Designing a nanobody against a DUF3887 domain protein

How can a binder cover exposed hydrophobic side chains while accommodating the charges beside them? That was the problem at this site on a DUF3887 domain-containing protein from unclassified Alcaligenaceae, where prolines, alanines, a tyrosine and an isoleucine lay among glutamates and arginines, largely on helices. All structures and binding effects here were predicted by computation, and none was measured.

Target sequence: MTSSKSPALSLYRPSHMLYRLFGCLVLLAAFATAPMAQTGGTADQPIVQDLLESIAQNDYPRFISQGTPAFAEVGEPQFTQVANTVSPRLQQGYTVQYLGNLQQQGLDISVWKVSFADQGDDLLATLNVREGRVGGFFLR

Starting nanobody: DVQLQASGGGSVQAGGSLRLSCVASQNILRFYAMGWYRQVPGSQRERVALISGKMAEYAGSVEGRFTISRDNAKNSIYLQMNNLKPEDSAVYYCRAIGKKTYWGQGTQVTVSS

Co-folded model of the target and the binder:
Amino acid sequence: MTSSKSPALSLYRPSHMLYRLFGCLVLLAAFATAPMAQTGGTADQPIVQDLLESIAQNDYPRFISQGTPAFAEVGEPQFTQVANTVSPRLQQGYTVQYLGNLQQQGLDISVWKVSFADQGDDLLATLNVREGRVGGFFLR
Amino acid sequence: DVQLQASGGGSVQAGGSLRLSCVASQNILRFYAMGWYRQVPGSQRERVALISGKMAEYAGSVEGRFTISRDNAKNSIYLQMNNLKPEDSAVYYCRAIGKKTYWGQGTQVTVSS
Repeated sequence: MTSSKSPALSLYRPSHMLYRLFGCLVLLAAFATAPMAQTGGTADQPIVQDLLESIAQNDYPRFISQGTPAFAEVGEPQFTQVANTVSPRLQQGYTVQYLGNLQQQGLDISVWKVSFADQGDDLLATLNVREGRVGGFFLR
Repeated sequence: DVQLQASGGGSVQAGGSLRLSCVASQNILRFYAMGWYRQVPGSQRERVALISGKMAEYAGSVEGRFTISRDNAKNSIYLQMNNLKPEDSAVYYCRAIGKKTYWGQGTQVTVSS
């Protein structure tokens, strides 16, 4: 195990990896409704979907539009590199599944499985929302 | 290309105030976020304050004492630093985050007991 598990941008910082899906056709209907309950938990699903859609379209301005100022620290070049890597998989279709919440350093983090229509490896997405804005989003 | 000019540093006694300024060579509305970072020799540069639109965000160690603001007409952001502590001594850097990230040259802040 190397320190690669702690690339500065993936676990400790609001840094971001990012995607989009043709799966706007995913069963968003079950969730696009306003279970706009409180932040956190499954209520974060629309935000996760929008972030993944932004990645799929390689749309950095959209990706950071819901974020805190610090969320933009990842920068557009890093966003584009990630988008180029995963956008093709997202565009073929994906679903998200809520796995639970974590508490880390005072942050409330929702955890999501991203499963792809290509049946390749799943990704883990984590999301932190503060005061209605994205503070961090990571894909692993 | 974007240039950022930070100024306003200096020496002050603990409890005092300073106001940092950062002027951009381009219209700051083009940036997604701007802010201030600081660095003590031997340490990594740390975030102090960021602003995007009307929303500001602060490091916990400075919240309530520092205020970031922007003046779009002057292409500038500011950091009002009140109730300064020796721990605030550092080189302060302005940053702009747009299509690329841009850094200004630092300005030294020294707070003496």

Numbering ran sequentially along each chain, without an antibody scheme. Every edit was made in the nanobody, and each step was compared with the reference, the best design up to that point.

Step 1. Tyrosine 32 to tryptophan in CDR1 was paired with arginine 95 to phenylalanine in CDR3. The tyrosine had rested against target Tyr60 and Ile64, and the arginine had formed a salt bridge with target Glu73. Predicted affinity decreased sharply, and both edits were dropped. No reliable pose emerged. Removing a charge partner of Glu73 was a plausible cause, though this step could not separate the edits.

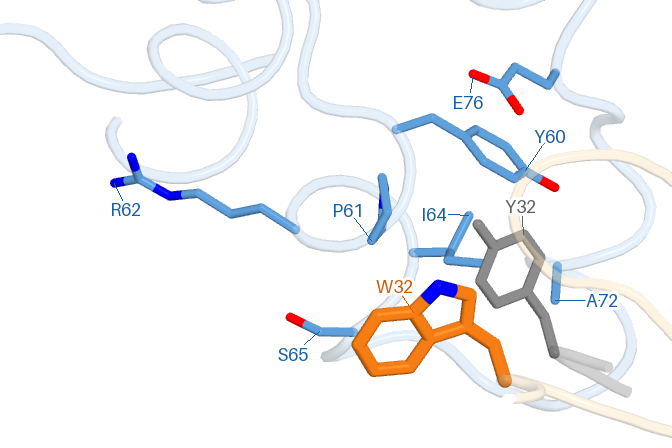
Tyrosine 32 to tryptophan near target Tyr60, Pro61 and Ile64, with the old side chain gray, the new one orange and target residues blue. Only one of the repeated predictions is pictured each time, with dashes for its possible hydrogen bonds; the text counts only contacts that most of the models share.

Step 2. Tyrosine 32 to tryptophan was tried alone, again replacing the ring that lay on target Tyr60 and Ile64. This was predicted to weaken binding, so the reference stayed. The placement remained uncertain, leaving no contacts to explain the loss. It was milder than in step 1, suggesting that Phe95 had done additional harm.

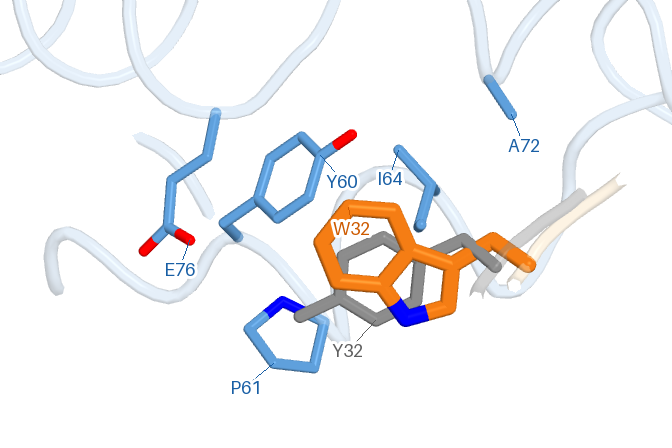
Tyrosine 32 to tryptophan beside target Tyr60, Ile64 and Glu76.

Step 3. Tyrosine 32 to tryptophan was combined with leucine 50 to phenylalanine in CDR2 and isoleucine 97 to phenylalanine in CDR3. On the target, Tyr32 had met Tyr60 and Ile64; Leu50 had covered Pro69, Ala70 and Glu73; and Ile97 had touched Ala72 and Glu73. The set was predicted to destabilize the complex severely and was discarded. No dependable pose was found, and one or both phenylalanines may have been too bulky.

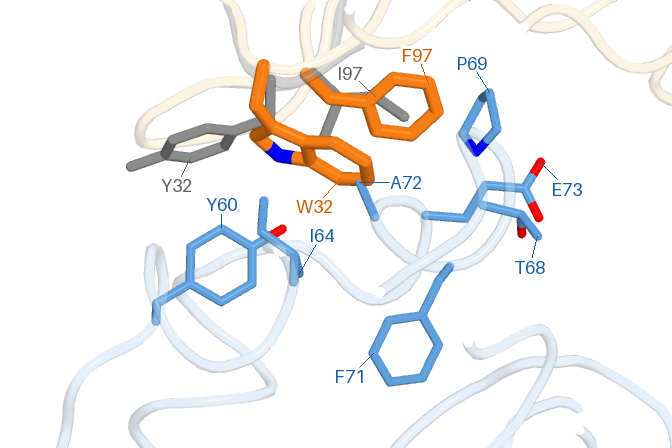
Tyrosine 32 to tryptophan and isoleucine 97 to phenylalanine, overlaid on the earlier pose near target Ile64, Ala72 and Glu73.

Step 4. Tyrosine 32 to tryptophan came with leucine 50 to isoleucine. The old residues had contacted target Tyr60 and Ile64, and target Pro69, Ala70 and Glu73, respectively. Predicted affinity increased, and this became the reference. Trp32 added target Pro61 to its contacts. Ile50 kept Pro69 and Ala70 but left Glu73, against which the nanobody's framework Tyr37 and Arg47 now nestled. Since tryptophan alone had lost ground, isoleucine made the difference in this background, perhaps by leaving room around Glu73.

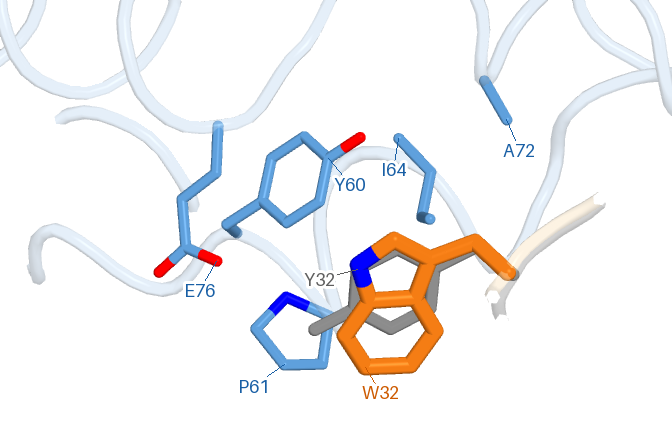
Tyrosine 32 to tryptophan with target Tyr60, Pro61 and Ile64.

Step 5. The edits were isoleucine 50 to leucine, arginine 95 to glutamate and lysine 99 to leucine in CDR3. Ile50 had sat on target Pro69 and Ala70, Arg95 had paired with target Glu73, and Lys99 had only grazed target Glu76 and Pro77. A large decrease in predicted affinity ruled the set out. It could not be placed reliably. Repulsion between Glu95 and target Glu73 was one likely contributor.

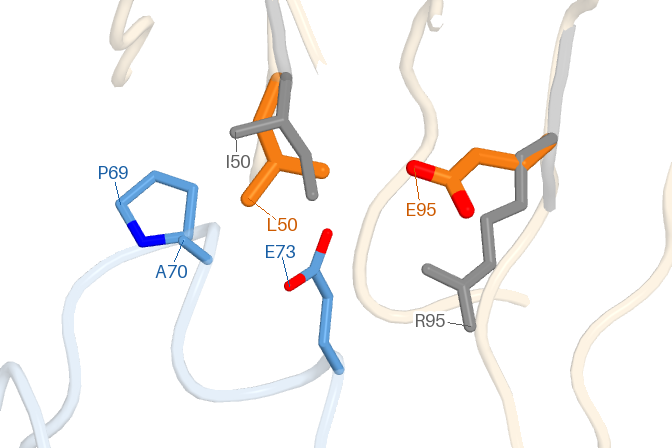
Isoleucine 50 to leucine and arginine 95 to glutamate, overlaid on the earlier pose by target Pro69, Ala70 and Glu73.

Step 6. Isoleucine 51 to threonine and methionine 55 to glutamate in CDR2 joined threonine 101 to aspartate in CDR3. Ile51 had brushed target Pro69, Met55 had leaned on target Pro69 and Arg133, and Thr101 had made no lasting contact. Together they were predicted to stabilize the complex, and all were carried forward. Glu55 kept Pro69 and formed a salt bridge with Arg133, while Trp32 gained a hydrogen bond to target Glu76. Thr51 and Asp101 stayed as peripheral as their predecessors. The new charge pair was an attractive explanation, but no edit was isolated.

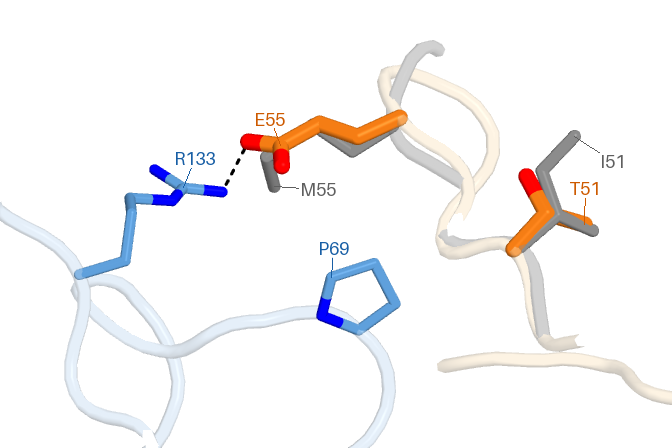
Methionine 55 to glutamate and isoleucine 51 to threonine near target Pro69 and Arg133, with the old binder laid onto the new pose.

Step 7. Tryptophan 32 to leucine was tested with serine 52 to aspartate in CDR2 and glycine 98 to glutamate in CDR3. Trp32 had covered target Tyr60, Pro61 and Ile64 and hydrogen-bonded to Glu76. Ser52 had touched target Pro69, and Gly98 had skimmed Glu76. The combination was predicted to weaken binding greatly and was rejected. The pose moved: Leu32 lost Pro61 and the hydrogen bond, Glu98 just reached target Tyr60, and Asp52 formed a salt bridge with target Arg133. That bridge apparently could not offset the other changes.

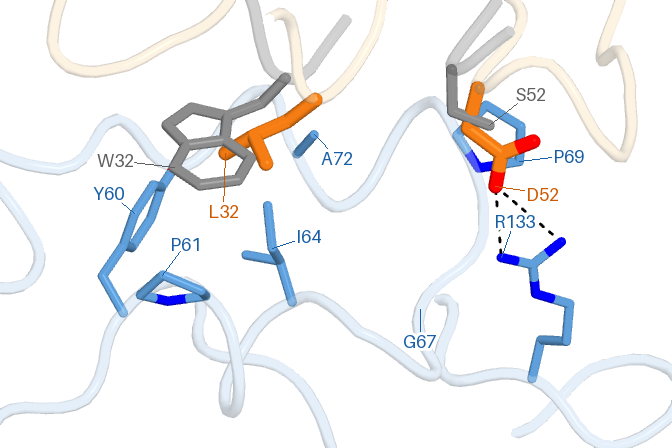
Tryptophan 32 to leucine and serine 52 to aspartate among target Tyr60, Ile64, Pro69 and Arg133.

Step 8. Isoleucine 50 to leucine, on its own, replaced the side chain lying over target Pro69 and Ala70. Predicted affinity decreased, so isoleucine stayed. Leu50 reached target Glu73 again, the nanobody shifted, and its Arg47 lost its close packing with that glutamate. This mirrored step 4 and suggested that leucine's branching, farther from the backbone, crowded Glu73.

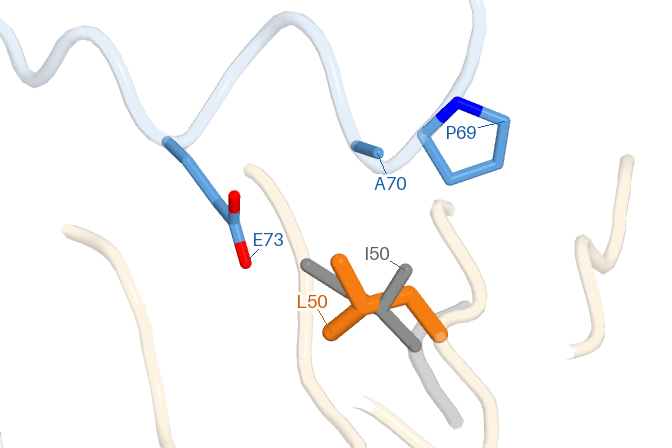
Isoleucine 50 to leucine against target Pro69, Ala70 and Glu73.

Step 9. This step made tryptophan 32 to leucine, isoleucine 50 to methionine and, in CDR2, glutamate 57 to isoleucine. Trp32 had engaged target Tyr60, Pro61, Ile64 and Glu76, and Ile50 target Pro69 and Ala70. Glu57 had touched Pro69 and hydrogen-bonded to target Thr68 and the Ala70 backbone. The complex was predicted to be strongly destabilized, and nothing was kept. No trustworthy pose resulted. Neither Leu32 nor Ile57 could supply the old side-chain hydrogen bonds, which may have contributed.

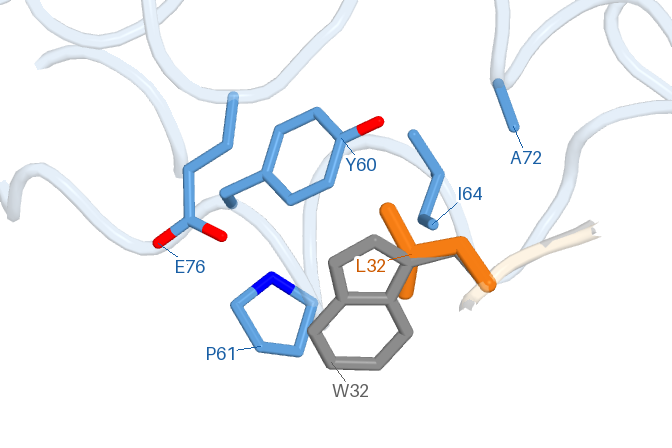
Tryptophan 32 to leucine, overlaid on the earlier pose near target Tyr60, Pro61, Ile64 and Glu76.

Step 10. Isoleucine 50 to threonine, glutamate 57 to tyrosine and lysine 99 to arginine went in together. Ile50 and Glu57 had shared target Pro69 and Ala70, Glu57 had also bonded to Thr68, and Lys99 by now had a salt bridge with target Glu76. Predicted affinity fell steeply, leaving the reference in place. The binding geometry was unresolved. Arginine preserved the charge, so the other edits seemed likelier culprits.

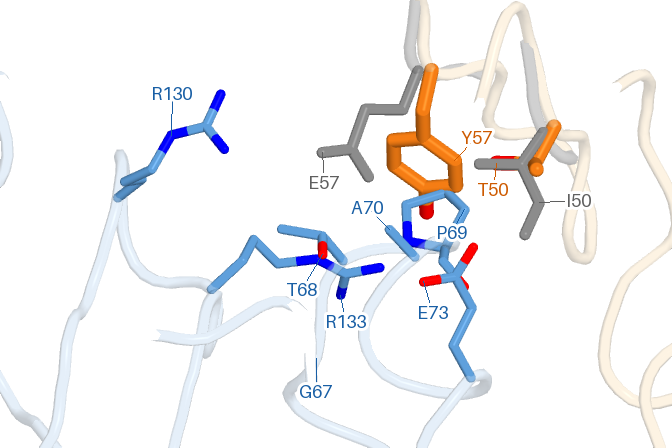
Glutamate 57 to tyrosine and isoleucine 50 to threonine, overlaid on the earlier pose around target Thr68, Pro69 and Ala70.

Step 11. Glutamate 57 to alanine removed the carboxylate that had hydrogen-bonded to target Thr68 and the Ala70 backbone beside Pro69. This alone was predicted to weaken binding drastically, and it was not retained. With no convincing pose left, the glutamate looked like an anchor. Backbone NH groups near the start of a helix often lack partners, and a carboxylate suits them well.

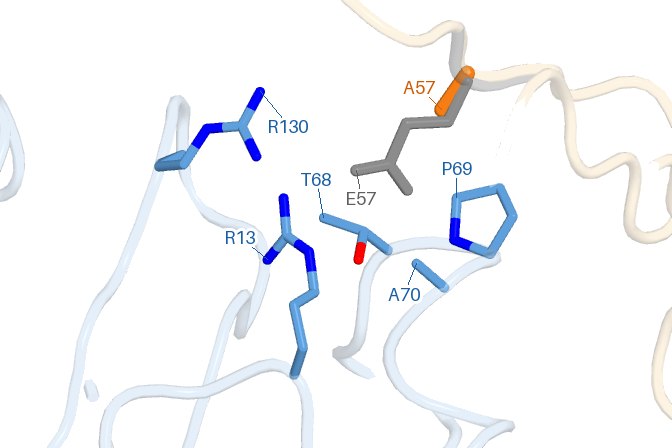
Glutamate 57 to alanine, overlaid on the earlier pose by target Thr68, Pro69, Ala70 and Arg130.

Step 12. Isoleucine 50 to alanine shortened the side chain covering target Pro69 and Ala70. Predicted affinity dropped heavily, and the reference was unchanged. The nanobody had no well-defined placement, probably because a methyl group was too small to fill this hydrophobic contact.

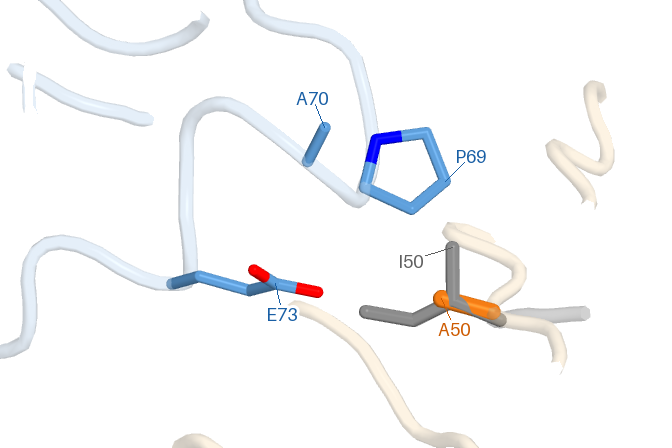
Isoleucine 50 to alanine near target Pro69, Ala70 and Glu73.

Step 13. Tryptophan 32 to isoleucine replaced the indole that had spanned target Tyr60, Pro61 and Ile64 and bonded to Glu76. The edit was predicted to destabilize the complex and was set aside. Ile32 held only Ile64, suggesting that in this background the broad ring and its NH donor were useful.

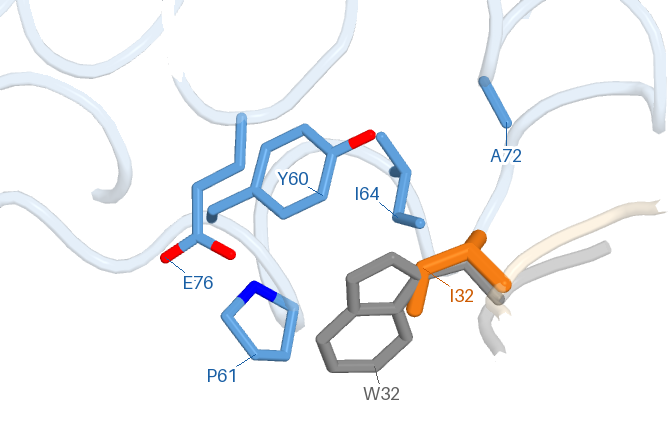
Tryptophan 32 to isoleucine beside target Tyr60, Pro61, Ile64 and Glu76.

Step 14. Glutamate 57 to aspartate took one methylene from the residue contacting target Thr68, Pro69 and Ala70. Predicted affinity decreased, though less than with alanine, and glutamate stayed. Asp57 kept Pro69 and the Ala70 backbone bond but lost the bond to Thr68. Reach apparently mattered as well as charge.

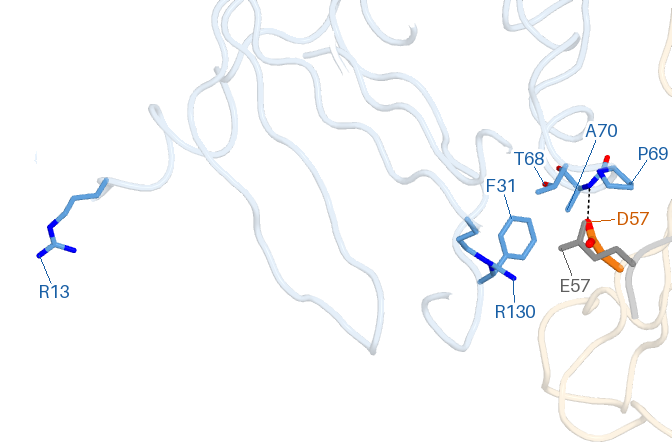
Glutamate 57 to aspartate with target Thr68, Pro69, Ala70 and Arg130.

Step 15. Serine 52 to asparagine enlarged a small polar residue resting on target Pro69. It was predicted to strengthen binding and became the reference. Asn52 touched the same proline, so the contacts did not explain the gain.

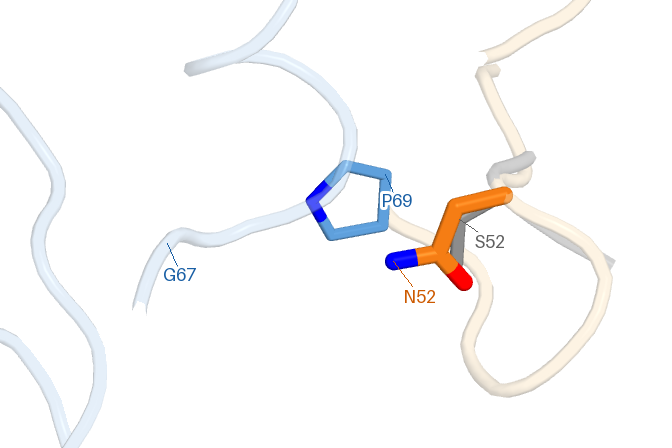
Serine 52 to asparagine next to target Gly67 and Pro69.

The design from step 15 was the best overall, with much higher predicted affinity than the start and a confidently modelled interface. It carried Trp32, Ile50, Thr51, Asn52, Glu55 and Asp101.

Final nanobody: DVQLQASGGGSVQAGGSLRLSCVASQNILRFWAMGWYRQVPGSQRERVAITNGKEAEYAGSVEGRFTISRDNAKNSIYLQMNNLKPEDSAVYYCRAIGKKDYWGQGTQVTVSS

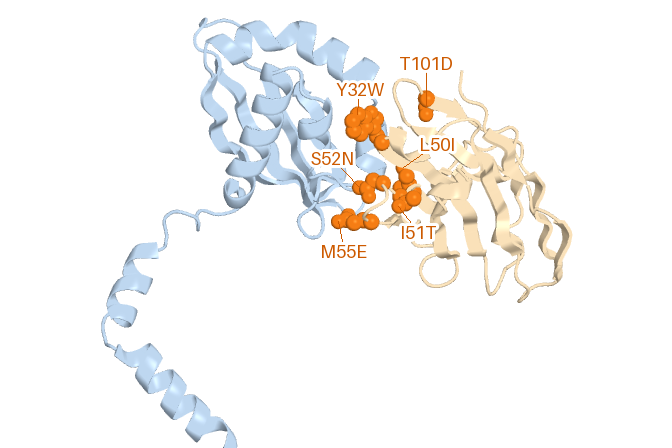
The whole final complex, with the target pale blue, the nanobody pale orange and side chains that differ from the start as orange spheres.

For this target, the predictions favored snug packing over its Pro69 and Ala70, with isoleucine at nanobody position 50 and asparagine at 52. They favored a full-length glutamate at 57, which bonded to target Thr68 and the Ala70 backbone and, in the final model, paired with Arg130. Tryptophan at 32 suited target Tyr60, Pro61, Ile64 and Glu76, but gained only in designs that also had Ile50.

The favored design also matched charges: nanobody Arg47 and Arg95 met target Glu73, Lys99 met Glu76, and Glu55 met Arg133, although none of these was tested alone. Nanobody Tyr37 hydrogen-bonded to Glu73, and Ile97 lay against it and Ala72. The predictions argued against shortening Glu57, putting alanine or leucine at 50, or using a smaller aliphatic residue at 32. On evidence from combined edits only, they also disfavored removing the positive charge at 95 and introducing phenylalanines at 50 and 97 together.